Editing an antibody Fv against a TfoX N-terminal domain-containing protein

The target was a bacterial TfoX N-terminal domain-containing protein: MSSDPGFLEYVLDQLAMGPELEHKRLFGEYGLWLDGRIVALVCDDQLLVKPTDAGRELLGGAPPEVPPYPEARGWLLVEDLDDGEALRRLLRGTAAALPVAKGRKTRR

The starting Fv, numbered sequentially along each chain, was: VH: QVQLVQSGAEVKKPGASVKVSCKASGYTFTKDVIHWVRQAPGQGLEWMGYIDPENGETKYNEKFRGKATMTSDTSASTAYMELSSLRSDDTAVYYCARSARLHPGLDYWGQGTTVTVSS VL: DIVMTQSPSTLSASVGDRVTITCKASQDVDILLAWYQQKPGKAPKLLISDVDNLQSGVPSRFSGSGSGTEFTLTISSLQPDDFATYFCQQGYDEPLTFGQGTKLEIK

Predicted structure:
Amino acid sequence: MSSDPGFLEYVLDQLAMGPELEHKRLFGEYGLWLDGRIVALVCDDQLLVKPTDAGRELLGGAPPEVPPYPEARGWLLVEDLDDGEALRRLLRGTAAALPVAKGRKTRR
Amino acid sequence: QVQLVQSGAEVKKPGASVKVSCKASGYTFTKDVIHWVRQAPGQGLEWMGYIDPENGETKYNEKFRGKATMTSDTSASTAYMELSSLRSDDTAVYYCARSARLHPGLDYWGQGTTVTVSS
Amino acid sequence: DIVMTQSPSTLSASVGDRVTITCKASQDVDILLAWYQQKPGKAPKLLISDVDNLQSGVPSRFSGSGSGTEFTLTISSLQPDDFATYFCQQGYDEPLTFGQGTKLEIK
């Protein structure tokens, strides 16, 4: 099942990061990019954050890990979407833990 | 067990059209996306586009817009691709392939359908 | 369109060799990179997704690495079944694009 567009809108509203956070539809689901790096996926009406040690620590050490699709490695499930400040720290902490993006052209 | 079975080889004259079928089994047809990929003789792989069987949405590589038409029939768990106004350079093997929604890796492929366009 | 360039185009090797195939993207594709194996007359087979995620049933001698614009497929000890053509593919931006292929031949 693909995610409801209203769920994506809710997640984006909670994050309240404006143009800093880019989103793109990926075959009926959504990817979220920060600083040119993918940091999260929106799938099956869930927010899944790219697994990093920083992200795990920000989510209390051992968050549930959910594969976004069969045979994928697990991504970090965010269970509390009502705390926008925590969500922003999580996504920024995740992006900071990833390699610097280079050579990317702006998408339209 | 996931399987994609395509219709058989076709020989067509220039100007004709052809409709290739791709029957899916072993999974819920509307859960994943069906892509079409072309391989001309002795050439590499070329992505043509996809159809989302859940809602019928399509996305085409601009190179094939107007040439290819992708549809699906959820009651038959089958995707279709129609090529119109065939030319000799449309001669190729055409594959259907599945991907998970978030990941464009094509994890299951049909066996391919050879379309030969000659006078 | 994102251009994917593989090197080498053809590689001659012997059974038991360690083989490395490189794929370079014309722009950053993050981790949205897959590798395929294709034998003559057959459909491509997905080997690796997300740069380094080995697919079920694929031998552990296959591995992937890289990020951003440069990616590598490695076969640690070449077996007779591995002689085939290999393709990389980016899934970051539409149209999805494949590398031109690397034909791995017996020496």

All structures and all effects of the edits were inferred from computed predictions, not measured.

Round 1 combined VH E54R with VL D28Y and came out behind the starting template in the prediction. VH Glu54 had hydrogen-bonded to target Ser2, while VL Asp28 had bonded to the backbone of target Lys102 and rested against Arg104. Either lost acid could have mattered, but the variant could not be placed reliably enough to tell.

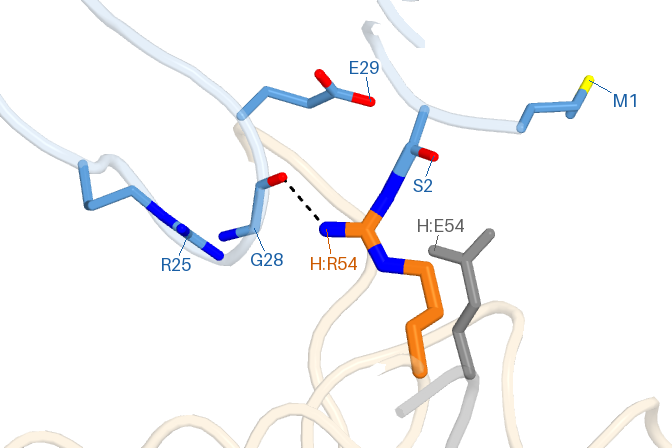
VH E54R near target Met1, Ser2 and Glu29, with the old side chain in gray, the new one in orange and target residues in blue. Here and below, any dashes link polar atoms that lie close in one sampled model; some don't hold up in repeat predictions, and the text doesn't count them.

In round 2, VL N53D and VL D93N made the modelled interface deteriorate sharply. VL Asn53 had hydrogen-bonded to the backbone of target Glu71, and VL Asp93 had formed a salt bridge with target Lys24. The new pose was uncertain, but placing an acid near a glutamate and neutralizing a lysine's partner were both plausible costs.

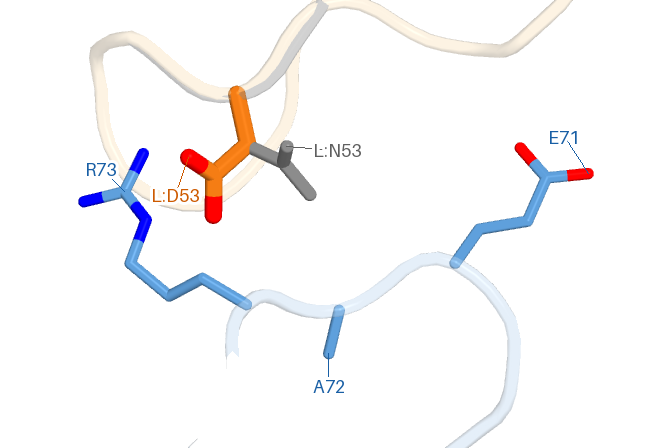
VL N53D, overlaid on the template's pose, with target Glu71, Ala72 and Arg73.

Round 3 tried VH E54D with VL D30P, and the pair fell behind in the prediction. The first edit shortened the side chain that had reached target Ser2. The second replaced an aspartate bonded to the backbone of target Ile38 with proline, whose ring cannot make that bond. No dependable pose emerged to distinguish their effects.

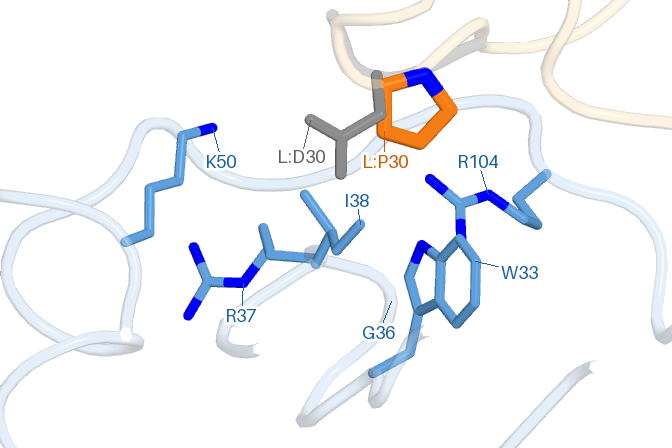
VL D30P, overlaid on the template's pose, with target Trp33, Arg37 and Ile38.

Round 4 made the single edit VH L102I, and the modelled interface improved. In CDR-H3, leucine had lain against target Glu29, Leu41, Cys43 and Pro68. Isoleucine kept these neighbors and added Tyr69, although VH Val33 lost touch with target Phe27. Branching closer to the backbone may have suited this largely nonpolar patch. The variant became the template.

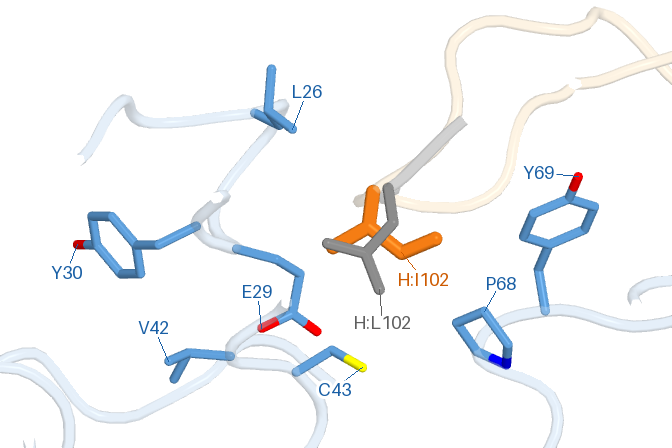
VH L102I among target Glu29, Cys43, Pro68 and Tyr69.

With VH I102K, round 5 came out far behind in the prediction, so isoleucine stayed. The complex was too uncertain to show new contacts. Even with target Glu29 nearby, a charged amine was probably hard to accommodate beside Leu41, Pro68 and Tyr69.

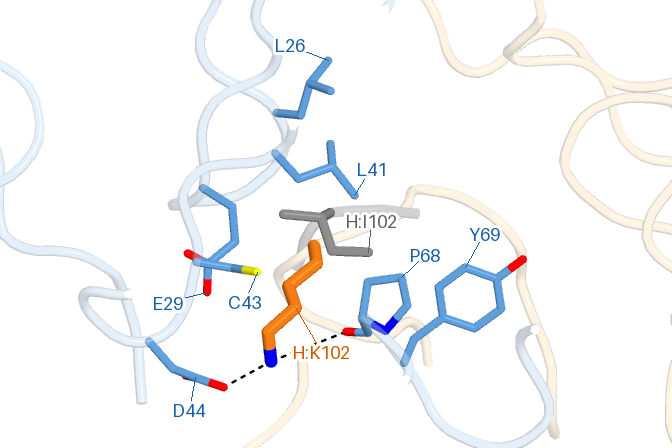
VH I102K with target Glu29, Leu41, Pro68 and Tyr69.

Round 6 paired VH H103N with VL L33F, and the modelled interface improved greatly. In the template, VH His103 had only rested against target Tyr69, whereas asparagine also hydrogen-bonded to it. VH Val33 regained target Phe27 too. Neither residue at VL position 33 touched the target consistently, but an indirect effect on loop shape was possible, so neither edit could take sole credit. Both were carried forward.

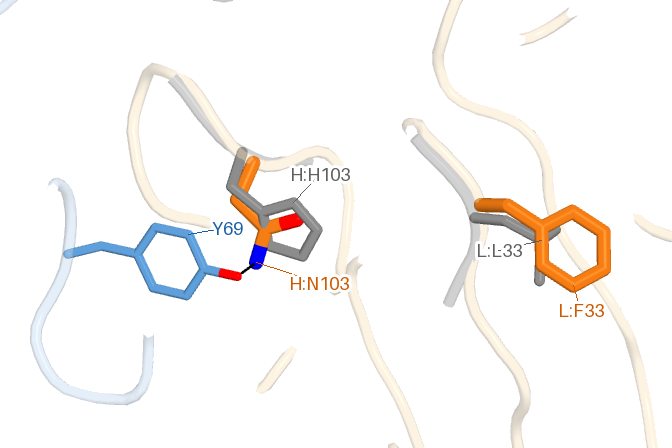
VH H103N and VL L33F, shown with target Tyr69.

Round 7 introduced VL D28Y and VL L32Y, which landed far behind in the prediction. VL Tyr28 touched target Ala101 and Arg104 but gave up the aspartate's salt bridge to Arg104. VL position 32 switched from target Trp33 to Leu26, and VL Asp30 lost its bond to the backbone of target Ile38. Aromatic bulk seemed a poor exchange for these polar contacts.

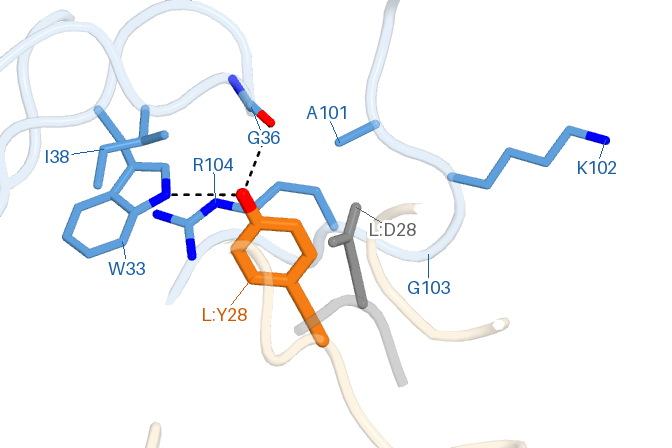
VL D28Y beside target Ala101, Lys102 and Arg104.

After VH R101Q and VL S49D in round 8, the modelled interface deteriorated. VH Arg101 had lain against target Ser2, Phe27 and Glu29, with a main-chain bond to Phe27. Glutamine instead engaged only target Met1 and Ser2. VL Asp49, in the framework, kept serine's hydrogen bond to target Tyr69. The loss around Phe27 was a plausible cause, though the edits were not tested apart.

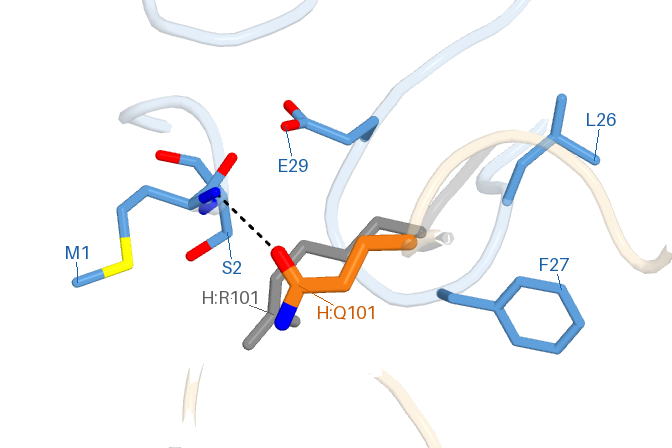
VH R101Q with target Met1, Ser2, Phe27 and Glu29.

Round 9 applied the reversion VH I102L and came out far behind in the prediction. Leucine gained a main-chain bond to target Leu26 but no longer reached Tyr69, and VH Asn103 lost its hydrogen bond to that tyrosine. VL Asp28 also lost its salt bridge to target Arg104, while VL Asp30 traded a bond to target Trp33 for a bridge to Lys50. A small change in branching apparently spread across the interface.

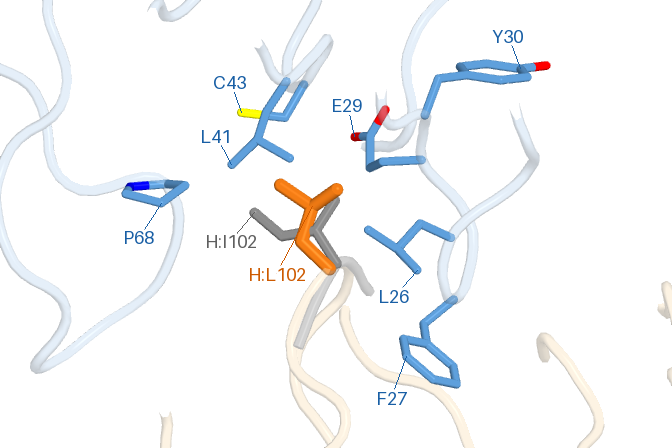
VH I102L among target Leu26, Glu29, Leu41 and Cys43.

Round 10 tested VH E57Q, and the prediction was essentially unchanged. Glutamate's salt bridge to target Arg25 gave way to a glancing contact, suggesting that this charge pair contributed little. The template kept VH Glu57.

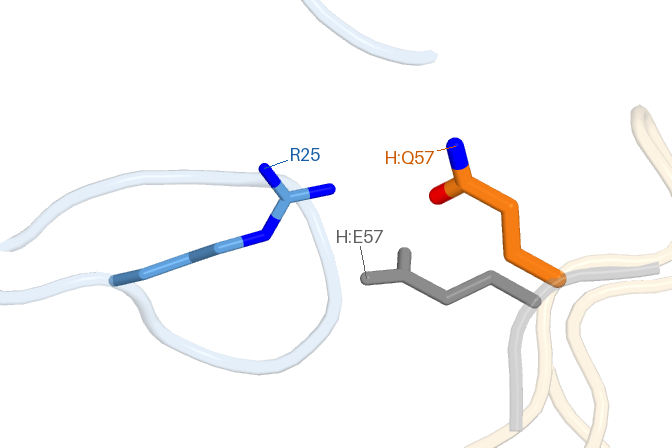
VH E57Q next to target Arg25.

In round 11, VH I102L together with VL Q55E made the modelled interface deteriorate markedly. Leucine again missed target Tyr69, and the same polar bonds disappeared as in round 9. VL Glu55 also put a negative charge near target Glu71, which glutamine had only grazed. Repulsion may have added a cost, but the reversion alone had already caused a large setback.

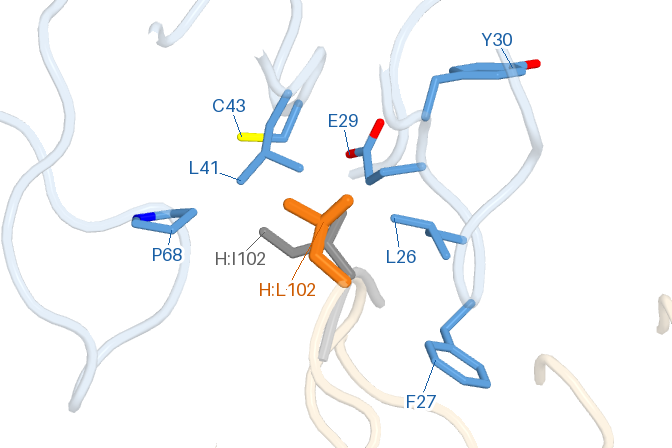
VH I102L with target Leu26, Phe27, Leu41 and Pro68.

Round 12 brought in VH V33F and VL P95A and came out ahead in the prediction. Valine had touched target Phe27, and the larger ring covered Gly28 as well. VL position 95 made no lasting target contact before or after, but neighboring VL Glu94 now met target Arg25. VH Ile102 gained a main-chain bond to target Phe27, while VH His35 and Arg101 stopped packing against it. The larger ring, a more flexible CDR-L3 or both may have helped, and both edits entered the template.

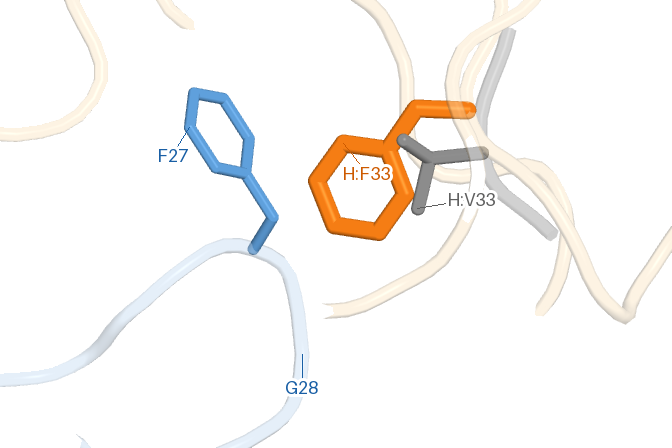
VH V33F beside target Phe27 and Gly28.

Round 13, with VH E57S and VL Q27S, finished about level in the prediction and was not carried forward. VH Glu57 had paired with target Arg25, VL Gln27 had merely brushed target Arg104 and Lys105, and neither serine held a contact. Once more, the Arg25 salt bridge looked dispensable.

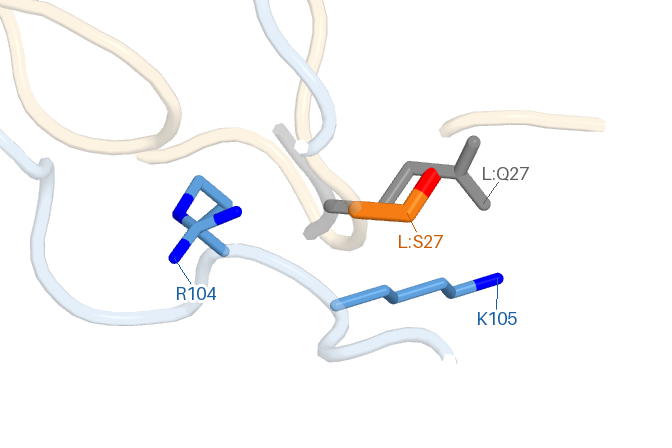
VL Q27S near target Arg104 and Lys105.

Round 14 made the edit VL D30W, and the modelled interface deteriorated steeply. Tryptophan still lay against target Ile38 but lost aspartate's bond to that residue's backbone and its salt bridge to Arg37. Nearby, VL Asp28 lost its own bridge to target Arg37 and hydrogen bonds with Lys102 and Arg104. This basic patch appeared to prefer a small acid to a large ring.

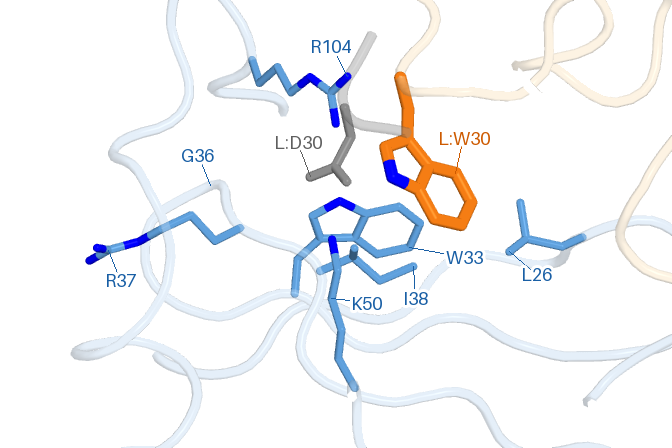
VL D30W among target Trp33, Arg37, Ile38 and Arg104.

In round 15, VH F33L and VL D50E left the prediction about where it was, and the template stood. VH Leu33 kept target Phe27 but not Gly28, while VH His35 returned to Phe27. VL Glu50 bonded to and rested against target Tyr69 as aspartate had. Both sites seemed tolerant of chemically similar replacements.

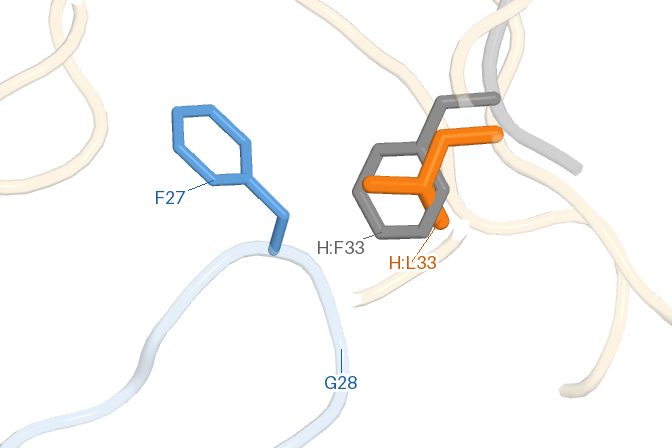
VH F33L with target Phe27 and Gly28.

Round 16 joined VL S56N to VL E94M and came out behind in the prediction. VL Asn56 still hydrogen-bonded to target Glu71, though no longer through its own main chain. VL Met94 preserved packing against target Arg25, Leu26 and Phe27 but lacked glutamate's bond to the Phe27 backbone. Losing that bond may have hurt, although the pairing left the cause open.

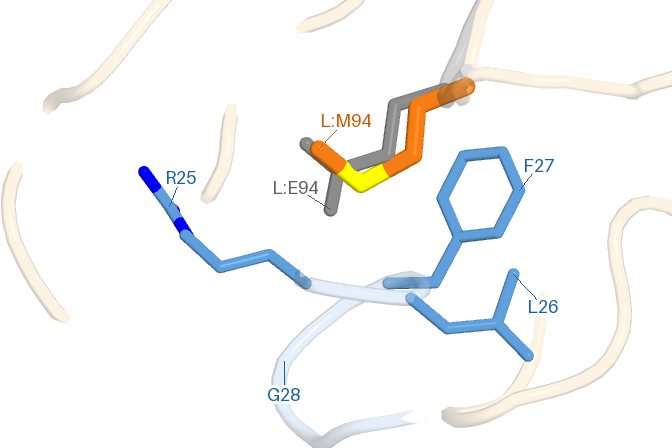
VL E94M alongside target Arg25, Leu26 and Phe27.

Round 17 combined VH I102G with VH N103F and roughly tied in the prediction, leaving the template unchanged. Glycine gave up isoleucine's packing but made main-chain bonds with target Leu26 and Phe27. Where asparagine had touched only target Tyr69, phenylalanine also covered Leu41 and Pro68. The ring probably supplied nonpolar contact that its neighbor had surrendered.

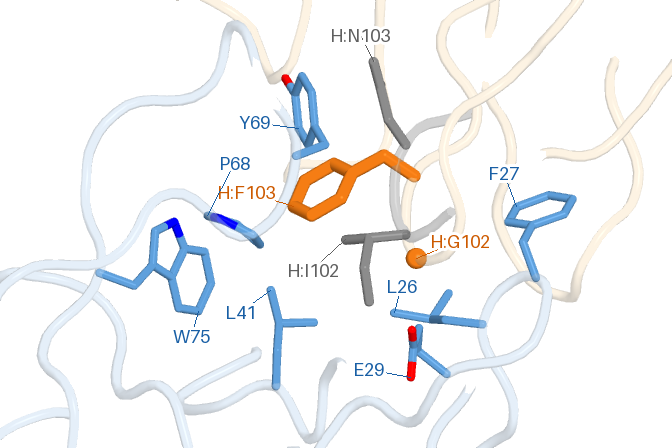
VH I102G and VH N103F with target Leu26, Phe27, Leu41, Pro68 and Tyr69.

The best design was the template from round 12, far ahead of the start and with a confidently predicted interface. It carried VH V33F, L102I and H103N, plus VL L33F and P95A.

Its sequence was: VH: QVQLVQSGAEVKKPGASVKVSCKASGYTFTKDFIHWVRQAPGQGLEWMGYIDPENGETKYNEKFRGKATMTSDTSASTAYMELSSLRSDDTAVYYCARSARINPGLDYWGQGTTVTVSS VL: DIVMTQSPSTLSASVGDRVTITCKASQDVDILFAWYQQKPGKAPKLLISDVDNLQSGVPSRFSGSGSGTEFTLTISSLQPDDFATYFCQQGYDEALTFGQGTKLEIK

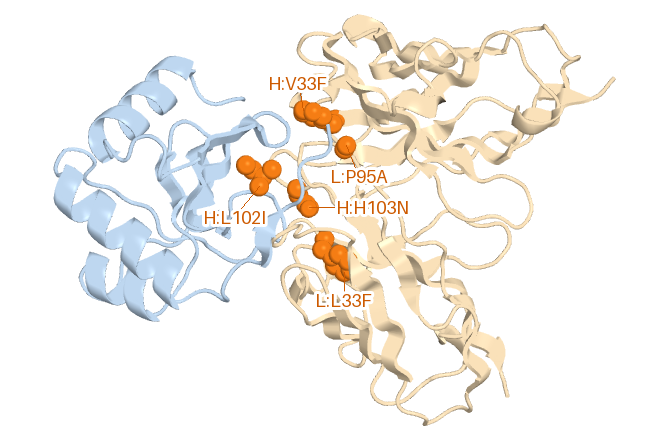
The whole final complex, with the target in pale blue, the binder in pale orange and side chains that differ from the start as orange spheres.

Overall, the predictions favored nonpolar packing from CDR-H3 against the target patch around Leu41 and Tyr69. VH Ile102 with Asn103 provided it, and VH Gly102 with Phe103 did about as well, whereas leucine or lysine at VH 102 fell behind. Target Phe27 was met by VH Tyr50, VH Pro104 and a hydrophobic residue at VH 33, either phenylalanine or leucine. Beside the target's basic Arg37 and Arg104, the predictions favored aspartates at VL 28 and 30, with the clearest evidence at 30.

Paired edits argued more tentatively for keeping VH Glu54 and Arg101, VL Asn53 near target Glu71, VL Asp93 opposite target Lys24, and VL Glu94 at the backbone of target Phe27. VH 57 and VL 27 appeared forgiving. The choices to avoid, on these predictions, were a positive charge at VH 102, bulky aromatics in place of the CDR-L1 aspartates and, less certainly, new acids near target Glu71.